# Nanobody mutations against a Microvirga phosphomevalonate kinase

The surface this nanobody covers is mostly helical, with hydrophobic side chains bordered by charged and polar ones and a loop near the target's N-terminus. The target is phosphomevalonate kinase from Microvirga, possibly just one domain of it.

Target sequence: MTTFKIKSFADLEACFDEITEERLQDTARLLSSKGATDEEIRAEIAIQRQQFDRVKAEATGTARRGGESLQ

Starting nanobody: EVQLVESGGGLVQPGGSLRLSCAASGRTDSIFVMGWFRQAPGKGRELVASILTSDDDTYYPDSVEGRFTISRDNAKRMVYLQMNSLRAEDTAVYYCAAFALPPGGPMESYWGQGTQVTVSS

All structures and binding effects here are computational predictions that only experiments could confirm. Numbering runs sequentially along each chain, without an antibody scheme. Each design is made from, and compared with, the best one so far, which I call the template.

## Y59D

Y59D, in CDR2, seems not to matter for predicted binding. The tyrosine lies against target I6, S8 and F9. Aspartate instead touches K5, I6 and K7 and hydrogen bonds to the I6 backbone. The nanobody shifts, bringing its framework residues F37 and L47 against target F9 and I6/K7, respectively, while its L101 leaves target F52. These gains and losses plausibly cancel, and the template keeps Y59.

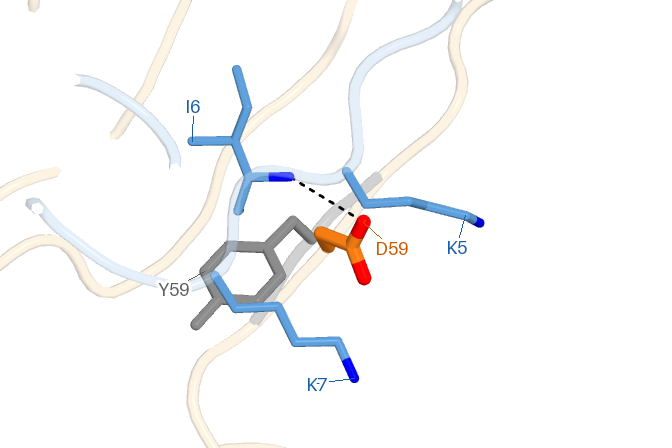
Y59D by target K5, I6 and K7, with the old binder overlaid on the new pose, the old side chain gray, the new one orange and target residues blue. Dashes in these pictures mark polar contacts in a single prediction; the text counts only contacts that most of the models share.

## G105S

With G105S, the nanobody is predicted to bind more loosely. The backbone of this CDR3 glycine hydrogen bonds to target R23, and the serine version has no reliable pose. Glycine allows backbone angles that other residues find costly, which this turn may need. G105 stays.

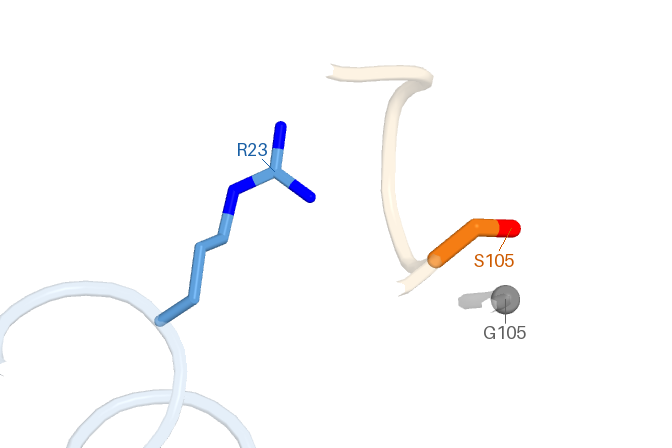
G105S near target R23.

## M107F

For M107F, the computed affinity declines. In CDR3, M107 nestles among target F16, F52 and V55, and its backbone hydrogen bonds to Q51. The variant cannot be placed with confidence. Phenylalanine is also hydrophobic, but a rigid ring may not fit where a flexible chain does, so methionine remains.

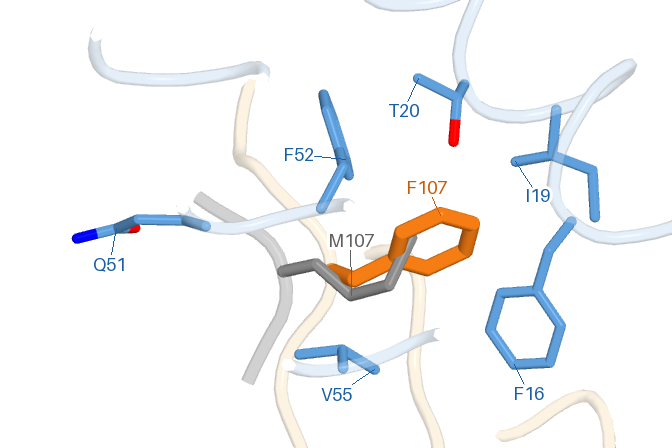
M107F among target F16, I19, T20, Q51, F52 and V55.

## Y59S

Y59S appears to leave predicted binding unchanged. Serine trades the ring's contacts with target I6, S8 and F9 for contacts with K5 and I6, including a hydrogen bond to the I6 backbone. As the pose shifts, binder S50 bonds to that backbone too, and binder L101 loses target F52. As with aspartate, polar contacts seem able to replace the ring. The template is unchanged.

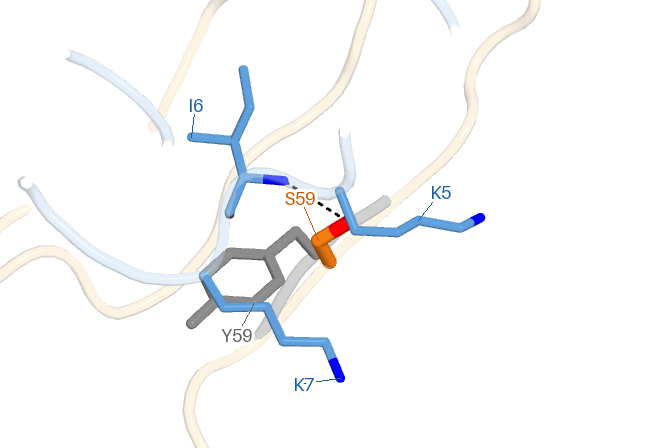
Y59S by target K5, I6 and K7, with the old binder overlaid on the new pose.

## D55N

The D55N design is expected to bind more tightly. This CDR2 aspartate has no stable contact with the target, and asparagine only grazes target F4. Removing a charge near a hydrophobic residue might help, but so faint a contact explains little. D55N joins the template.

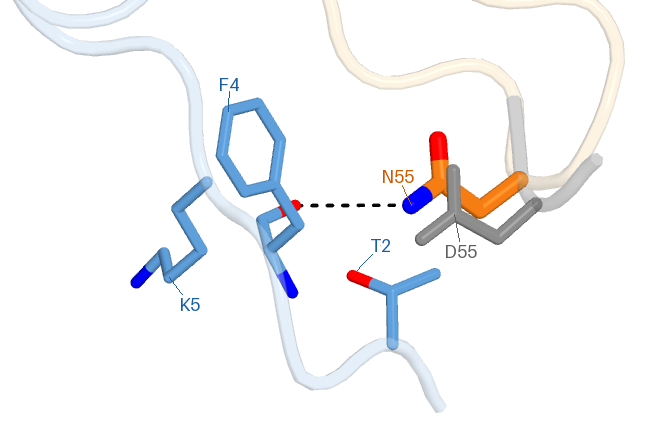
D55N near target T2, F4 and K5.

## D57Y

Predicted affinity falls sharply with D57Y. The CDR2 aspartate brushes target F4, K5 and I6, whereas tyrosine holds no lasting contact. A small acid may suit the neighborhood of K5 better than a bulky ring, though the light contacts hardly account for a loss this large. D57 is kept.

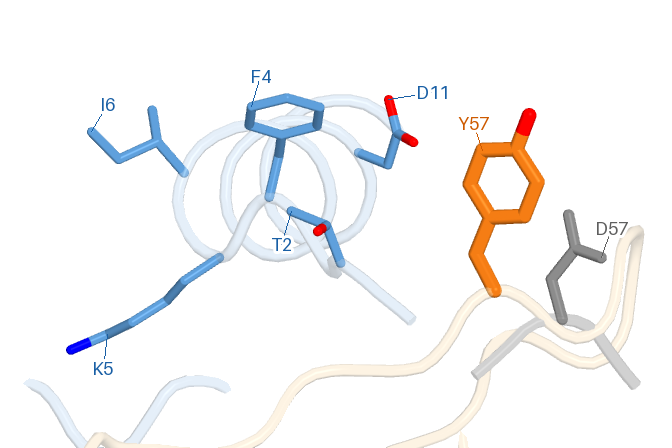
D57Y near target T2, F4, K5, I6 and D11.

## L52M

L52M seems to hurt modelled binding badly. Leucine, in CDR2, rests against target I6 and C15. Methionine keeps both and adds F4, while binder M107 gains target I19 but loses its backbone hydrogen bond to Q51. The longer chain may disturb how the whole nanobody sits, despite touching more of the target. Leucine stays.

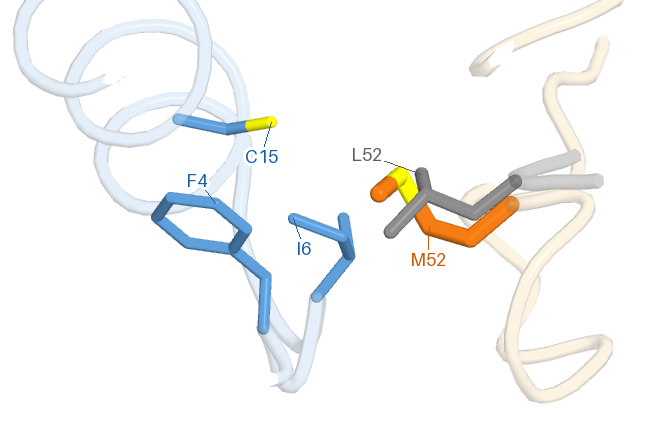
L52M with target F4, I6 and C15.

## F99M

With F99M, the nanobody is predicted to bind far more loosely. This CDR3 ring spans target F16, V55, E58 and A59, and the methionine variant finds no dependable pose. Bridging two helical stretches probably takes a broad, stiff side chain, so hydrophobicity alone is not enough. F99 remains.

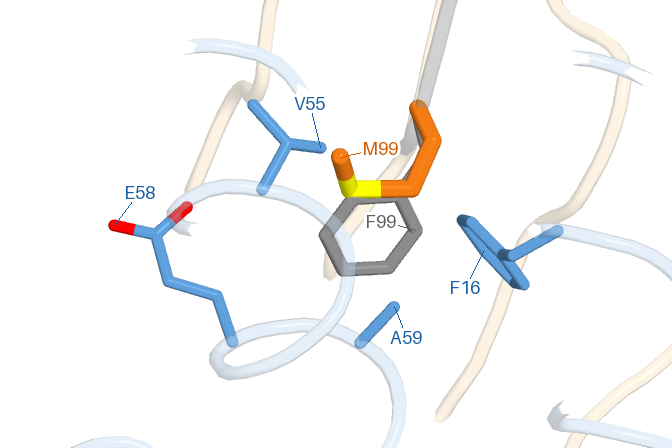
F99M by target F16, V55, E58 and A59, with the variant overlaid on the earlier design's pose.

## P106H

For P106H, the expected affinity drops. The CDR3 proline lightly touches target Q51 and F52, and histidine reaches only Q51. Binder D57 gains target K5, but the hydrogen bond from binder M107 to target Q51 disappears. Proline's rigidity may position its neighbor's backbone for that bond. The template keeps P106.

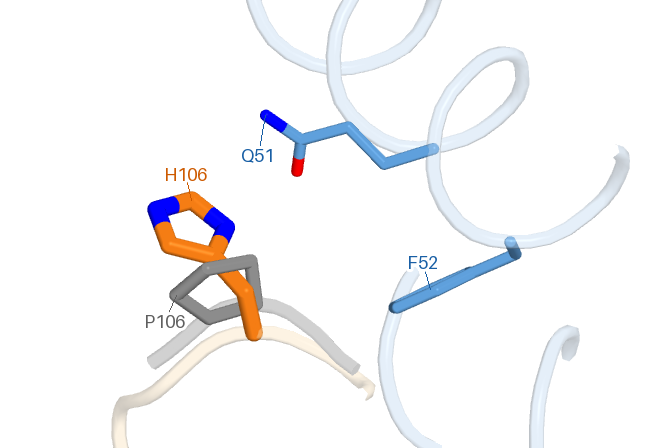
P106H beside target Q51 and F52.

## M107E

M107E looks very damaging to predicted binding. Methionine's contacts with target F16, F52, V55 and Q51 give way to a complex with no trustworthy pose. Burying a carboxylate among hydrophobic residues is usually expensive. Together with M107F, this suggests a site that wants both nonpolar character and the right shape, and M107 stays.

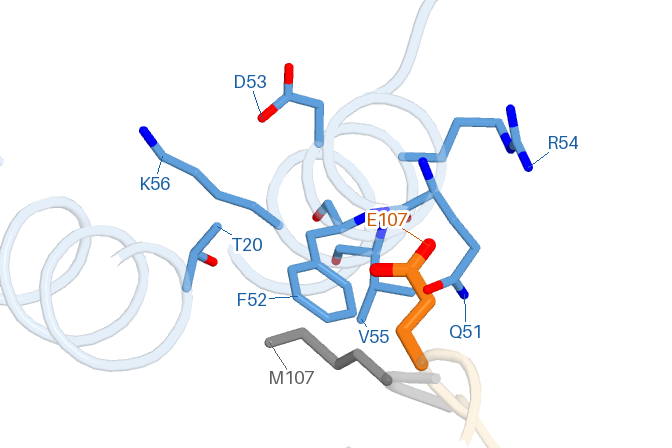
M107E near target T20, Q51, F52 and V55, with the variant overlaid on the earlier design's pose.

## L101V

The L101V design is predicted to bind about as tightly as the template. In CDR3, leucine contacts target I19, R23 and F52. The shorter valine loses F52 but adds a backbone hydrogen bond to R23, and binder M107 picks up target I19. That looks like an even trade, and leucine is retained.

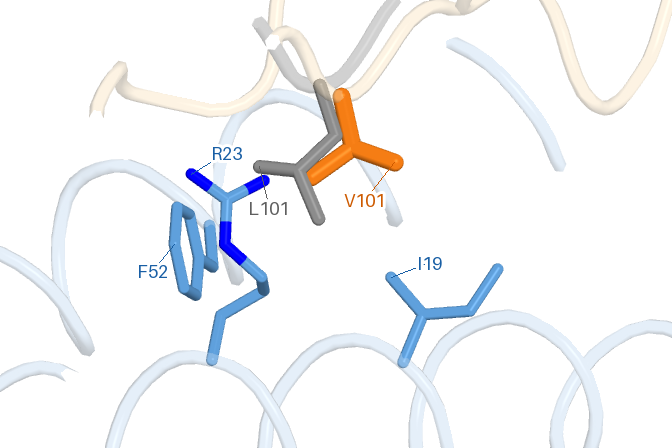
L101V with target I19, R23 and F52.

## F32G

Computed affinity declines steeply for F32G. The CDR1 phenylalanine covers target F16 and I19, and with glycine the pose becomes uncertain. Removing the whole side chain could both uncover that patch and loosen the loop, and this design cannot separate the two effects. It is not carried forward.

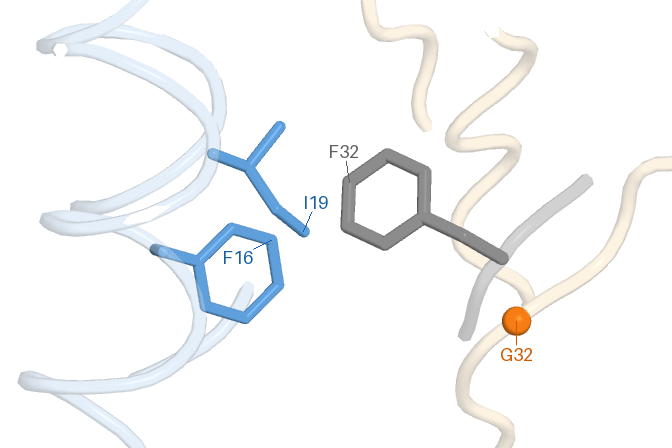
F32G by target F16 and I19.

## S54K

S54K seems to help predicted binding. The CDR2 serine makes no consistent contact, while lysine just reaches target E18, suggesting a favorable charge pairing at the rim. Binder L101 also gains a backbone hydrogen bond to target R23, and binder Y59 loses target I6, so the benefit may be partly indirect. The template now carries D55N and S54K.

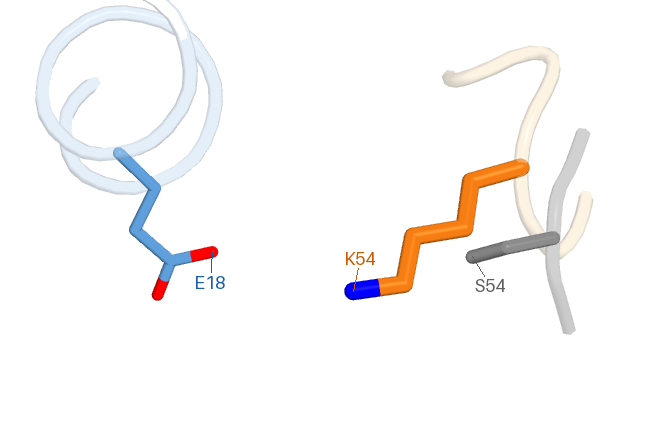
S54K near target E18.

## V33S

With V33S, the nanobody is expected to bind more weakly. This CDR1 valine sits against target L12 and F16, whereas serine only skims F16. The pose moves, and binder S50, F99 and L101 lose target L12, F16 and I19, respectively. New contacts with target K5, I6 and E58 apparently do not compensate. A small polar group probably covers this hydrophobic spot poorly, and V33 stays.

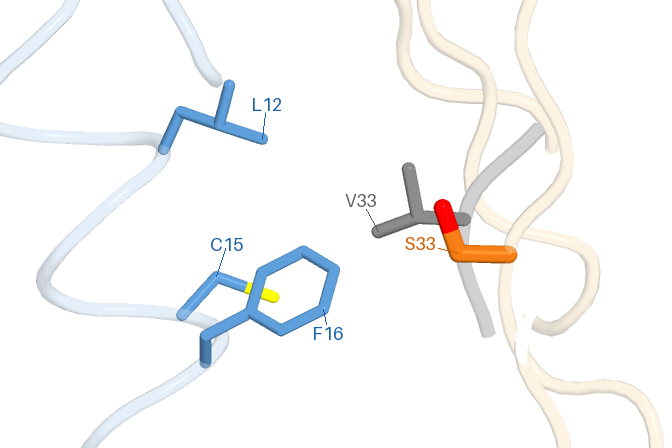
V33S by target L12, C15 and F16.

## S50E

For S50E, the modelled affinity goes down. The CDR2 serine fits against target L12, while glutamate makes only glancing contact with L12, F16 and A59. Binder V33, F99 and L101 lose target L12, F16 and I19, respectively, although contacts form at target I6 and E58. A larger, charged group likely suits these nonpolar surroundings badly. S50 is kept.

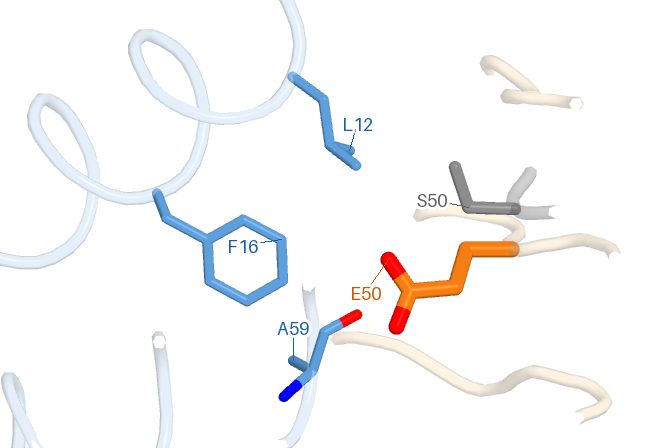
S50E near target L12, F16 and A59.

## G105H

G105H appears to weaken predicted binding greatly. Histidine preserves glycine's backbone hydrogen bond to target R23, but the nanobody repositions. Binder M107 loses its bond to target Q51, and binder V33 and S50 leave target L12. Contacts form with target I6, E58 and the M1 backbone. Taken with G105S, this suggests the loop needs glycine's geometry as well as the R23 bond. Glycine remains.

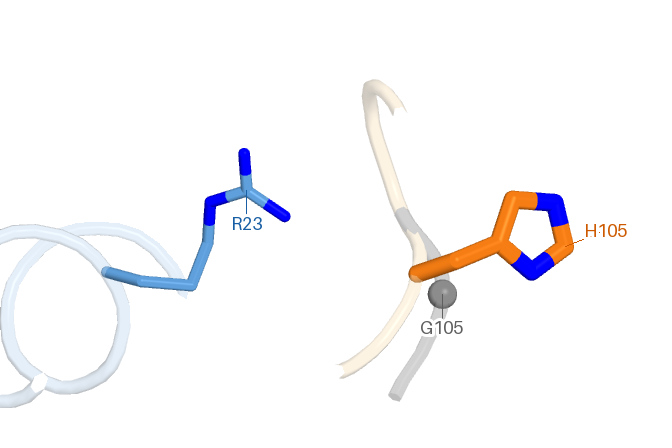
G105H beside target R23.

## V33F

The V33F design is predicted to bind much more loosely. Phenylalanine touches target L12 and F16 just as valine does, but the pose changes. Binder L47, S50 and L52 lose target T60, L12 and C15, respectively, while binder Y59 gains target I6 and M107 gains I19. The ring may wedge the surfaces apart. With serine also unfavorable, a compact hydrophobe seems to fit best, and valine stays.

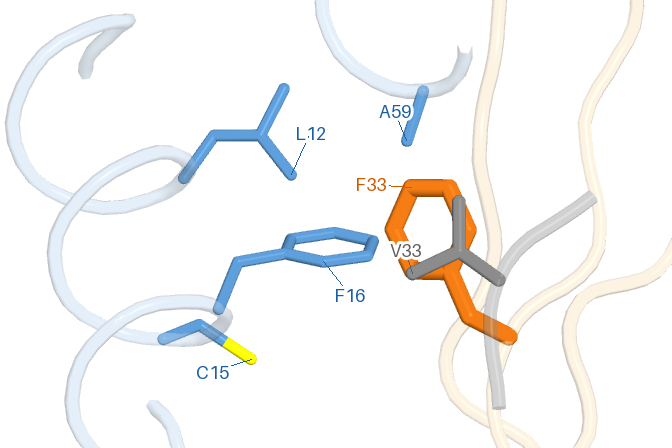
V33F with target L12, C15, F16 and A59.

## F32K

For F32K, the predicted affinity improves. In this template, the ring contacts target C15, F16 and I19, while lysine keeps only I19. The nanobody shifts, gaining contacts from its L52 and D57 to target I6 and from its F37 to target E58. It loses those from V33 and S50 to target L12, and from L52 to target C15.

Similar rearrangements occur in designs that fare worse, so the contacts do not explain the gain. Given F32G, tested before S54K was added, my inference is that this position needs a substantial side chain but not necessarily a ring. Lysine's hydrocarbon stem can lie against target I19 while its charge stays in water. F32K joins the template.

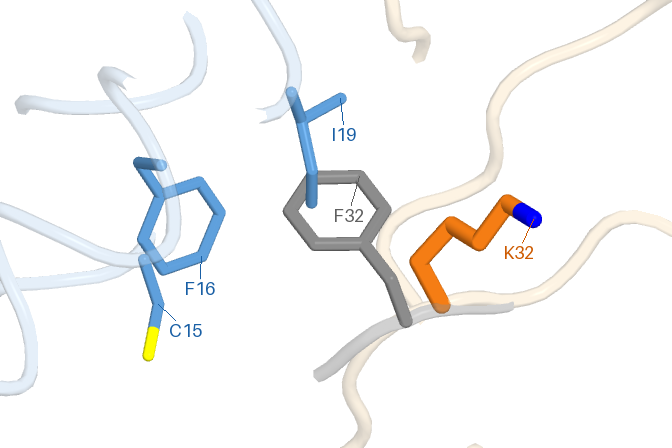
F32K by target C15, F16 and I19.

## The resulting nanobody

The best design combines D55N, S54K and F32K. It is predicted to bind far better than the starting nanobody, with a confidently modelled interface.

Final sequence: EVQLVESGGGLVQPGGSLRLSCAASGRTDSIKVMGWFRQAPGKGRELVASILTKNDDTYYPDSVEGRFTISRDNAKRMVYLQMNSLRAEDTAVYYCAAFALPPGGPMESYWGQGTQVTVSS

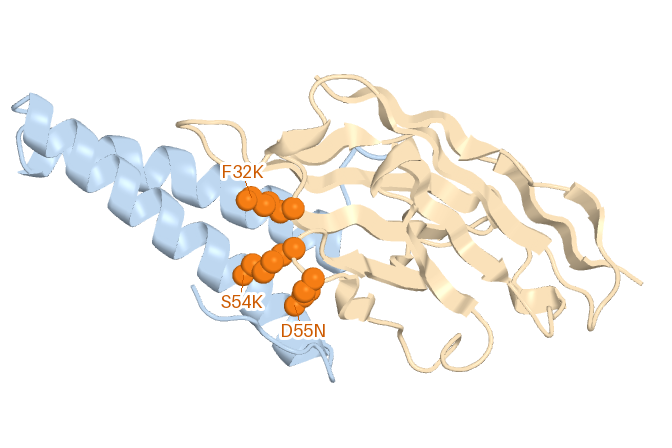
The whole final complex, with the target pale blue, the binder pale orange and side chains that differ from the start as orange spheres.

## What this target wants from a binder

The predictions favor a closely fitted hydrophobic center built on CDR3. That means a flexible methionine at binder position 107 against target F16, I19, F52 and V55, and an aromatic ring at 99 over target V55, E58 and A59. Glycine at 105 and proline at 106 appear to shape the loop for its backbone hydrogen bonds to target R23 and Q51. The Q51 bond is lost in three designs with weaker predicted binding.

Around that center, the models prefer a compact hydrophobe at binder position 33, a small uncharged residue at 50, leucine at 52 and aspartate at 57. Position 59 tolerates small polar residues, and 101 accepts valine. The predicted gains come from lysine at 32 beside target I19, lysine at 54 and neutral asparagine at 55, although the last two have little direct contact to show for it.

The changes to avoid, going by these predictions, are charge at binder positions 50 or 107, aromatic bulk at 33, 57 or 107, methionine at 52 or 99, serine at 33, glycine at 32, and replacing G105 or P106.